Client: What is the target, and where is the binder modelled to sit?

Consultant: It is a DUF370 domain-containing protein from a Bacillota bacterium. The site is mostly helical and rich in charged residues, with a loop and a strand alongside. The structures here are computed, as are the binding verdicts drawn from them; nothing is measured.

Client: The target sequence is: MFLHIGQEESILMKDIVAIIDIKAEKTSVYTREFLRTAAEEGFVKGEPEKPKSFVVTNNRIYLSPISASTLKKRVSDFLNL

The starting antibody Fv, numbered sequentially along each chain, is: VH: EVQLQESGAELVRPGTSVKMSCKAAGYTGIFYEIGWVKQRPGHGLEWIGDIIPGIGITNYNEKFKGKATLTADTSSSTAYMQLSSLTSEDSALYYCARLRLRRRKPKAYWGQGTLVTVSA VL: DIVMTQSPASLSASVGETVTITCRASENVGRFLTWYQQKQGKSPQLLVYNREIDVEGVPSRFSGSGSGTQFSLKINSLQPEDFGSYYCQHPFKVPKTFGTGTKLEIK

A model of the two together, with the target as the first chain:
């Protein structure tokens, strides 16, 4: 079961820990330090020109040009929630 | 070790633009947050903004929006800052800086500074 | 914007003395307060990260404390190489403003 996150990238829905609005990087020092650390350690994938969200999995963070609200809705619709 | 090498001093005229560079020497591939800082005598340190090329995010101090434009080229490990519509207020020393977390023990790297002189 | 005010603006002290420099934030920044040292003609150097976190290569005589809106940098047993300017900065939110600065002169 896959969630398409743009840039021809798909993620197993069972592996998703969180879907976070990219604006949290700008408004949350905790999120900013988390993303900086993850990028330094090589856990970030994706280089969209205008990232709108990031998707946290067990072993990697994916940048997506698709908004967090849209991705969450797609997951919710698939699970009939 | 990572060293930040900034481009050389600039003598420029009012109303023009200047683009300076910050290369992460000894670093290959993606580099992390690069911050930019302005220093004028008598004005201390001013934070301009930062860019995180690995995740495609740029943050600006509102005071510098429209004045400064931050970009990066990850293939060359180089960050850039362009200053537009230059005035005498833009004459300053400009630093780039990077913070690195090494097993939760941070270390900062600063460039040597790019001196910009705006002269009529 | 969060205004960062340092005190004192300048300070003279002798080698071997202990000094304390303060930084006041106009808003609560939690633990997110960083200290830099800048020697004349040199780039700034990180001394203390996020209030109290040890920085690689910094002598143990430098220590940070405080929280919220009031922070201090303590320098025990001043050495000749400690003279210069000291700046606080918060990375708490954009803009990540610097403090007004403290110039430390060795008597």

Heavy-chain L101 rests against target T37. Does binding get worse or better with L101->T?

Consultant: Worse, the prediction says, and the mutant has no reliable pose. This starting interface may depend on leucine's nonpolar reach from CDR-H3.

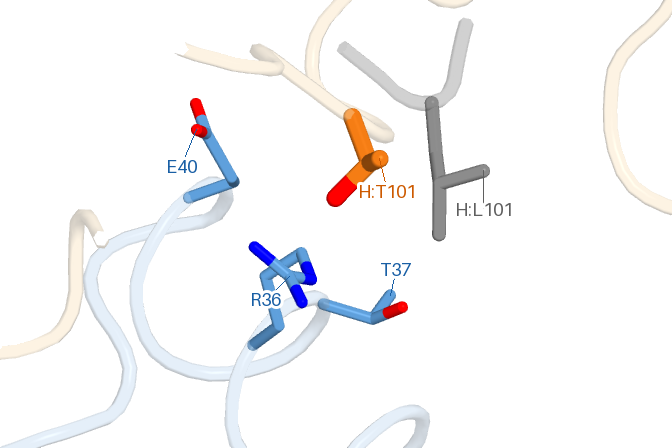
Heavy-chain L101->T near target R36, T37 and E40, with the old side chain gray, the new one orange and target residues blue. Dashes in these pictures mark polar contacts in a single prediction; the discussion ignores those that don't recur across predictions.

Client: Would heavy-chain L99->P + light-chain F32->R help or hurt? The leucine grazes target R36, and the phenylalanine lies against target V29.

Consultant: Hurt, as modelled, with no convincing placement. Putting a charge beside valine could spoil a nonpolar contact, but the two swaps can't be judged separately here.

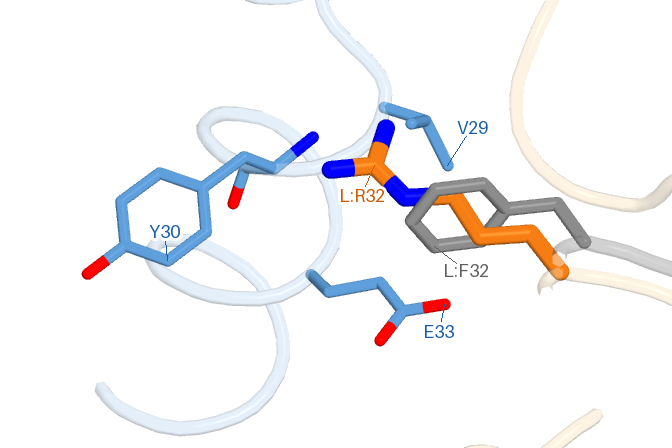
Light-chain F32->R, overlaid on the earlier pose, near target V29, Y30 and E33.

Client: Heavy-chain Y32 has no consistent target contact. Which binds more tightly, the Y32->F mutant or the running best?

Consultant: The running best is predicted to. Without the hydroxyl the pose becomes uncertain, which the contacts don't explain.

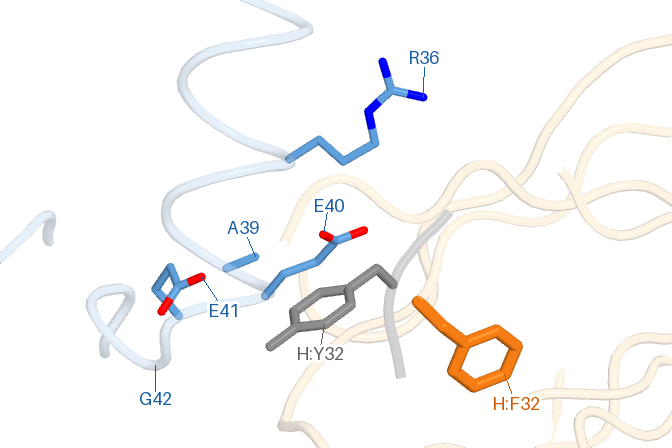
Heavy-chain Y32->F near target R36, A39 and E40.

Client: Heavy-chain E33 forms a salt bridge with target R36. Is binding worse or better with E33->Q?

Consultant: Worse is the prediction, and no dependable pose emerges. Glutamine keeps the size but drops the charge, so the charge probably matters.

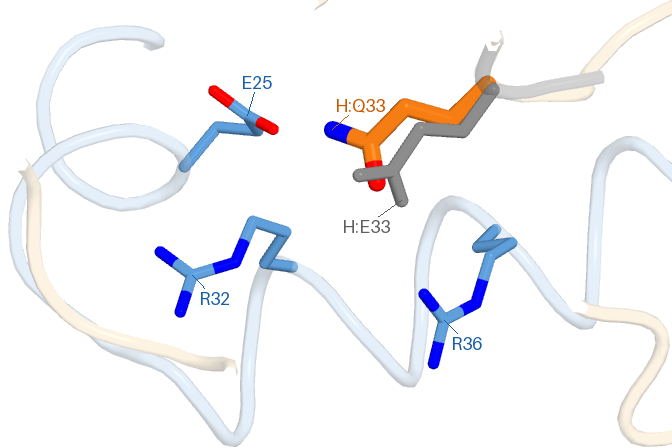
Heavy-chain E33->Q, overlaid on the earlier pose, near target E25, R32 and R36.

Client: Light-chain Y49, in the framework, hydrogen-bonds to target E33 and R36. Would Y49->F help or hurt?

Consultant: It is expected to hurt, and the placement is unclear. Phenylalanine lacks the hydroxyl for those bonds, which the starting pose seems to need.

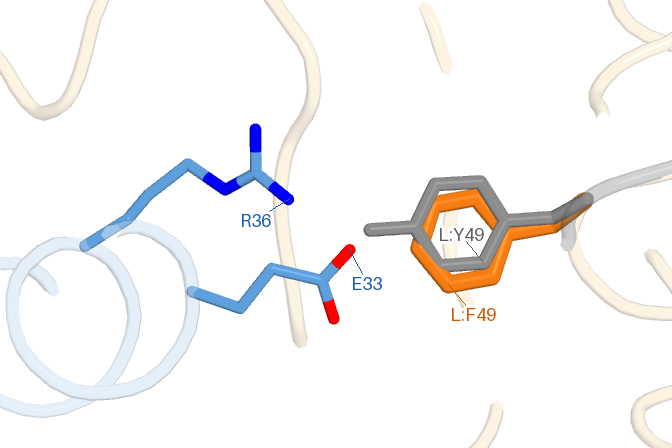
Light-chain Y49->F, overlaid on the earlier pose, near target E33 and R36.

Client: Heavy-chain E33->Y + I55->M replaces the partners of target R36 and L63, respectively. Which binds more tightly, mutant or running best?

Consultant: The running best, still the starting design, by prediction. The mutant finds no trustworthy pose. Losing the negative charge is again a plausible cause, though methionine may contribute.

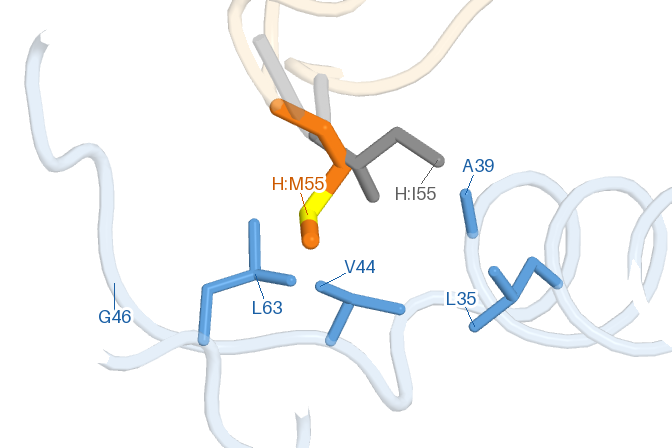
Heavy-chain I55->M, overlaid on the earlier pose, near target L35, V44 and L63.

Client: Heavy-chain I52 brushes target E25, and light-chain K96 sits close to target R32. Is binding worse or better with heavy-chain I52->A + light-chain K96->L?

Consultant: Far better in the prediction, so this becomes the running best. The pose shifts, with the alanine just reaching target R36 and the leucine just reaching target R32. Heavy-chain D50 gains a salt bridge to target R36, heavy-chain E33 packs against that arginine, and light-chain P91 meets target V29. Heavy-chain I55 leaves target L63, and heavy-chain T58 loses its backbone bond to target K26. Relieving repulsion between positive charges may help, as may the room alanine leaves, but neither swap is isolated.

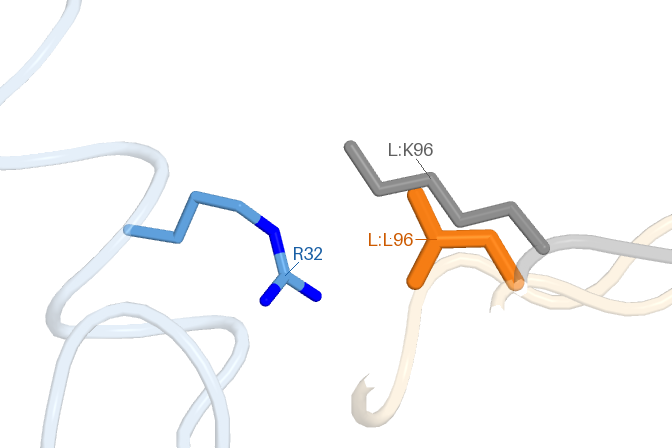
Light-chain K96->L near target R32.

Client: In this pose, heavy-chain Y32 lies against target A39 and E40 and hydrogen-bonds to the latter's backbone. Would Y32->F help or hurt here?

Consultant: Help, as computed, and it is carried forward. The new phenylalanine has no lasting contact, but neighbouring heavy-chain F31 settles onto target R36, A39 and E40. Heavy-chain E33 and I55 lose packing against target R36 and V44, respectively. Removing the hydroxyl perhaps lets CDR-H1 present a different ring. The same swap can fare differently once the pose changes.

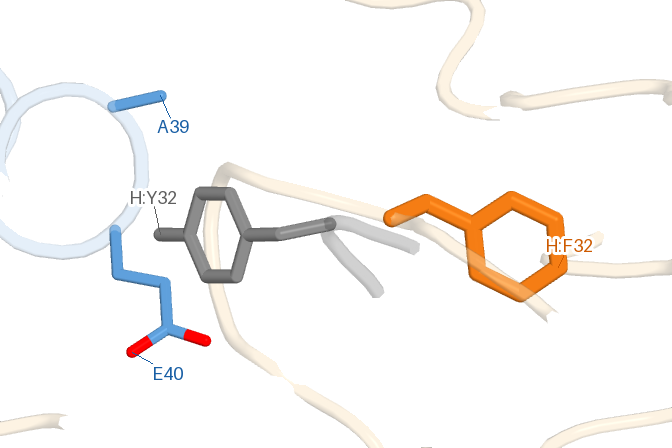
Heavy-chain Y32->F near target A39 and E40.

Client: Heavy-chain N59 hydrogen-bonds to target E25, and heavy-chain R102 leans on target E41. Which binds more tightly, N59->D + R102->K or the running best?

Consultant: The running best, by a wide predicted margin. The aspartate bridges to target R32 and R36 but sits near negative target E25, while the lysine only skims target E40 and E41. Among other shifts, heavy-chain R103 loses its salt bridge to target E41. Repulsion and lost contacts may outweigh the new bridges.

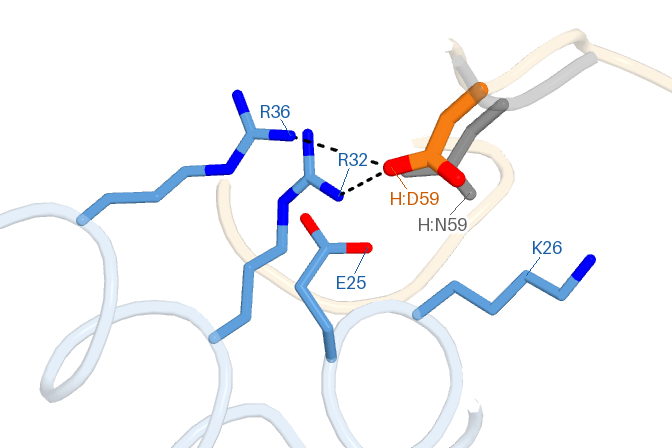
Heavy-chain N59->D near target E25, K26, R32 and R36.

Client: Heavy-chain I30 grazes target A39, E40 and G42, and light-chain Y49 hydrogen-bonds to target E33. Worse or better with heavy-chain I30->H + light-chain Y49->H?

Consultant: Most likely neither, going by the prediction, so neither swap is kept. The heavy-chain histidine makes no stable contact, the light-chain one scarcely reaches target E33, and heavy-chain R103 leaves target E41. The tyrosine's bond seems dispensable in this pose.

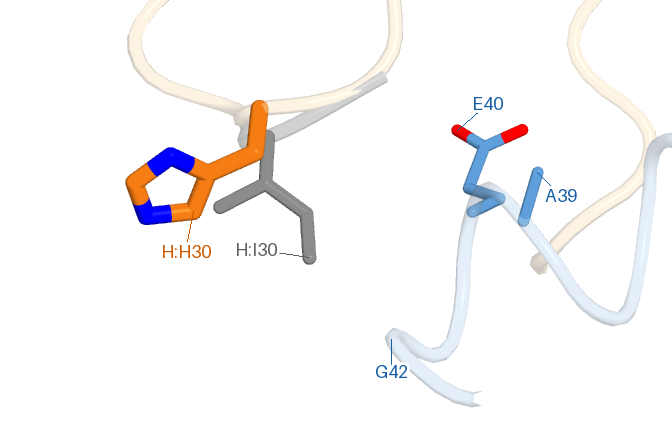
Heavy-chain I30->H near target A39, E40 and G42.

Client: Would heavy-chain F31->Y + light-chain V94->P help or hurt? The phenylalanine covers target R36, A39 and E40, while the valine touches target K26 and bonds to it backbone to backbone.

Consultant: Hurt badly, as modelled. Tyrosine retains only target A39. Proline still touches target K26 but loses the bond, presumably because it has no backbone NH. Heavy-chain R103 and light-chain P91 also lose contacts, though heavy-chain E33 and I55 regain some. Either swap could be responsible.

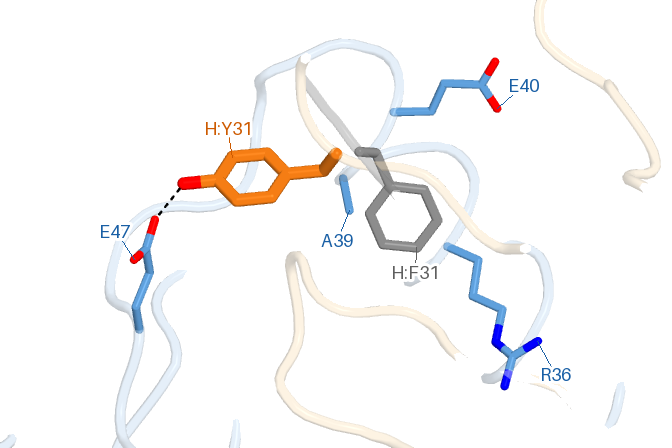
Heavy-chain F31->Y near target R36, A39 and E40.

Client: Heavy-chain R103->H + light-chain V94->N changes that same valine, plus an arginine that packs and forms a salt bridge with target E41. Which binds more tightly, mutant or running best?

Consultant: The prediction favors the running best. Asparagine preserves both interactions with target K26, whereas histidine holds no regular contact. That suggests the lost arginine is the cost.

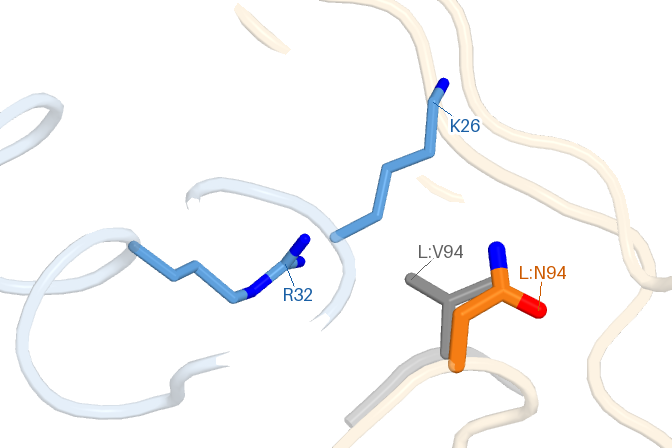
Light-chain V94->N near target K26 and R32.

Client: Heavy-chain G56 just reaches target P48, E49 and P51, and heavy-chain L101 now rests on target E33. Is binding worse or better with G56->Y + L101->T?

Consultant: Better, by prediction, and both swaps join the running best. The tyrosine spreads from CDR-H2 across target E47, P48, P51 and L63, while the threonine has no persistent contact. Target E40 gains packing from heavy-chain I30 and a salt bridge from heavy-chain R102, although heavy-chain I55 and R103 lose some packing and light-chain Y49 loses its bond. Aromatic rings suit proline and leucine surfaces, so tyrosine plausibly helps, but its share can't be separated from threonine's.

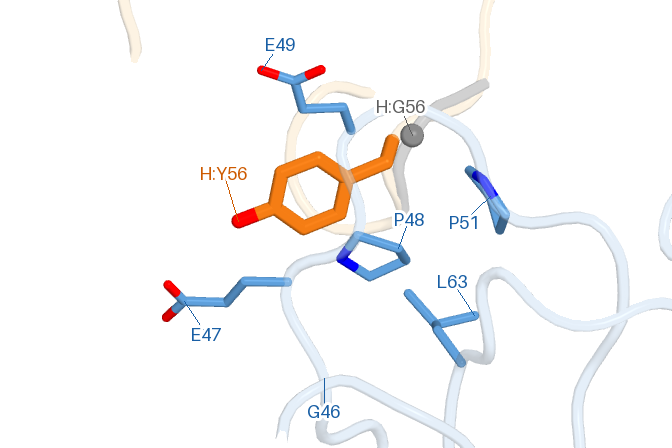
Heavy-chain G56->Y near target E47, P48, P51 and L63.

Client: Heavy-chain N59 still hydrogen-bonds to target E25. Would N59->Y help or hurt?

Consultant: It is predicted to hurt a great deal. Tyrosine keeps the bond and adds packing against target E25 and K26, but target E40 loses heavy-chain I30 and its salt bridge with heavy-chain R98. Bulk here may pull the binder away from the other end of the site.

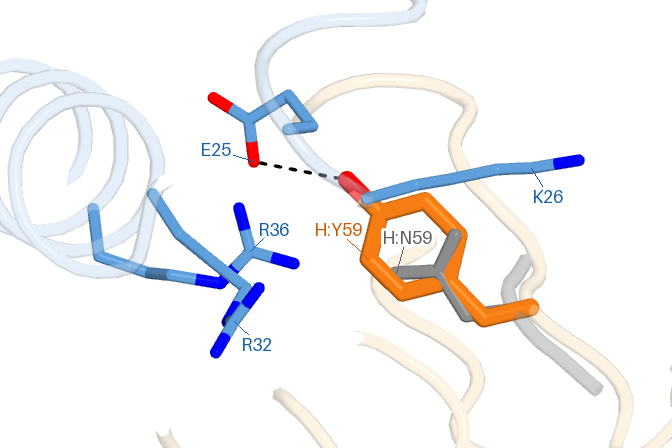
Heavy-chain N59->Y near target E25, K26, R32 and R36.

Client: Heavy-chain I57 sits against target I22 and E25. Which binds more tightly, I57->L or the running best?

Consultant: Neither; they look equivalent as modelled, so isoleucine stays. Leucine keeps both contacts and adds target P51, suggesting that either nonpolar shape fits.

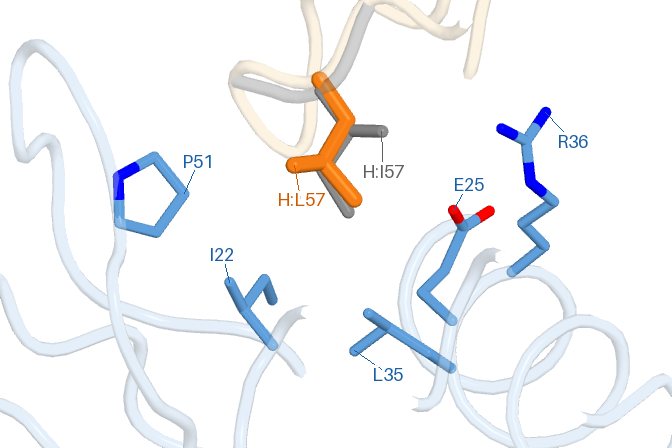
Heavy-chain I57->L near target I22, E25 and P51.

Client: Heavy-chain L99 now has no consistent target contact. Worse or better with L99->P alone?

Consultant: Neither is expected, and the swap isn't kept. Proline also stays off the target. Heavy-chain R100 gains a salt bridge to target E33 and light-chain P91 meets target V29, but heavy-chain R102 nears positive target R36 and heavy-chain I30 leaves target E40. These changes may cancel.

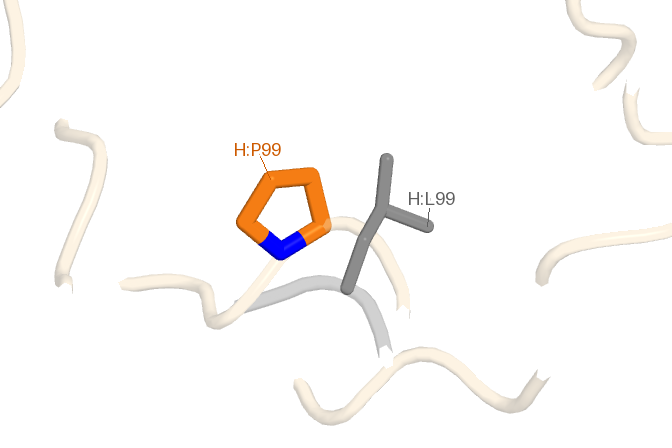
Heavy-chain L99->P, with no target residue near enough to show.

Client: Heavy-chain I55 now lies against target L35. Would I55->Q help or hurt?

Consultant: Hurt severely, the prediction says. Glutamine merely brushes target P48. Light-chain Y49 regains its bond, but heavy-chain I30 and F31 leave target E40, and heavy-chain D50 loses its bridge to target R36. A polar amide probably suits this nonpolar patch poorly.

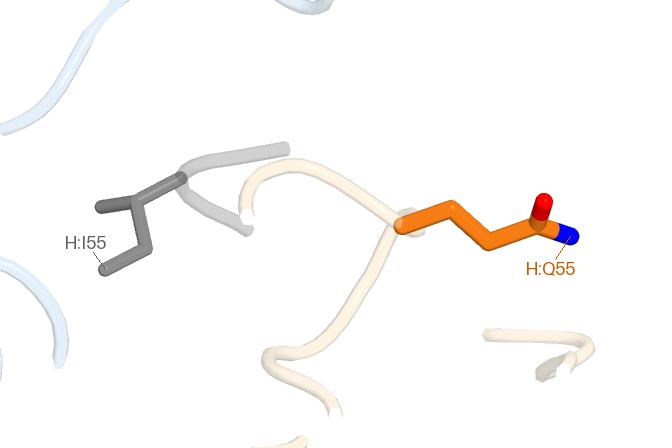
Heavy-chain I55->Q, with the old binder overlaid on the new pose and no target residue near enough to show.

Client: Heavy-chain I55->L + N59->S changes the partners of target L35 and E25, respectively. Which binds more tightly, mutant or running best?

Consultant: The running best, as computed. Leucine keeps target L35 and adds target R36, A39 and V44. Serine bonds to target K26 instead of E25, and the heavy-chain T58 backbone joins it, while heavy-chain Y56 loses target L63. The redirected bond or the displaced ring may cost more than the extra packing returns.

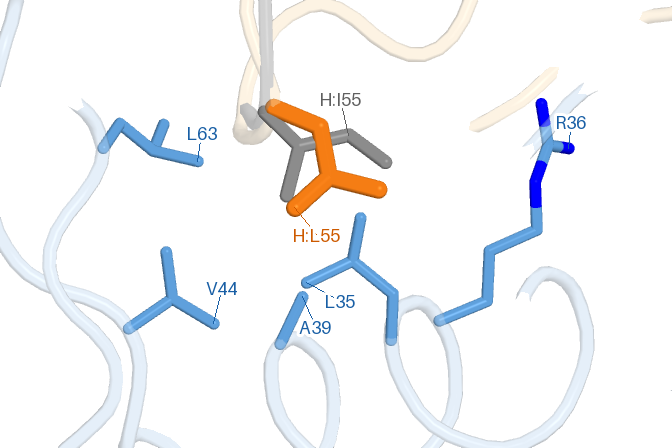
Heavy-chain I55->L near target L35, R36, A39, V44 and L63.

Client: Which design comes out best overall?

Consultant: The one with heavy-chain Y32->F + I52->A + G56->Y + L101->T and light-chain K96->L. It is predicted to bind far better than the start, with a confidently modelled interface. Its sequence is: VH: EVQLQESGAELVRPGTSVKMSCKAAGYTGIFFEIGWVKQRPGHGLEWIGDIAPGIYITNYNEKFKGKATLTADTSSSTAYMQLSSLTSEDSALYYCARLRTRRRKPKAYWGQGTLVTVSA VL: DIVMTQSPASLSASVGETVTITCRASENVGRFLTWYQQKQGKSPQLLVYNREIDVEGVPSRFSGSGSGTQFSLKINSLQPEDFGSYYCQHPFKVPLTFGTGTKLEIK

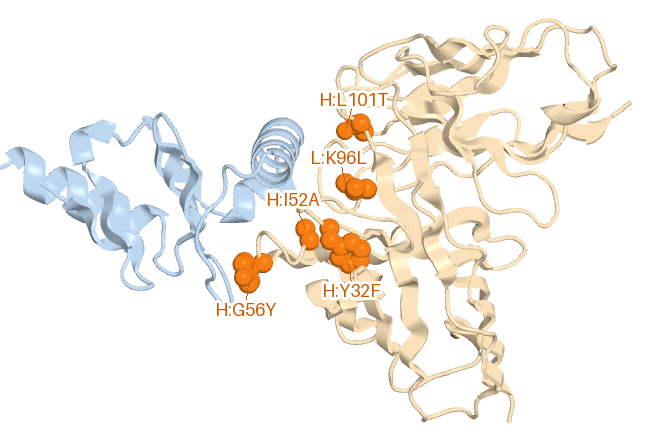
The whole final complex, with the target pale blue, the binder pale orange and side chains that differ from the start as orange spheres.

Client: So what does this target want from a binder?

Consultant: The predictions favor matched charges: acidic heavy-chain E33 and D50 against target R36, and heavy-chain R98 and R102 against target E40. Around these they favor nonpolar packing, with heavy-chain F31 over target R36, A39 and E40, heavy-chain I55 on target L35, and heavy-chain Y56 across the target's loop prolines and L63. Heavy-chain position 57 accepts isoleucine or leucine, while position 59 does best as a compact, neutral asparagine bonded to target E25. Light-chain F32 covers target V29 and Y30, and light-chain F92 and V94 make backbone bonds to target V29 and K26.

The predictions argue against neutralizing heavy-chain E33, or putting a polar residue at heavy-chain 55 or a bulky one at 59. Less certainly, because those swaps come paired, they discourage a positive charge at light-chain 96, an acid at heavy-chain 59 and proline at light-chain 94. Extra local contacts appear worthwhile only when they don't cost more elsewhere in the interface.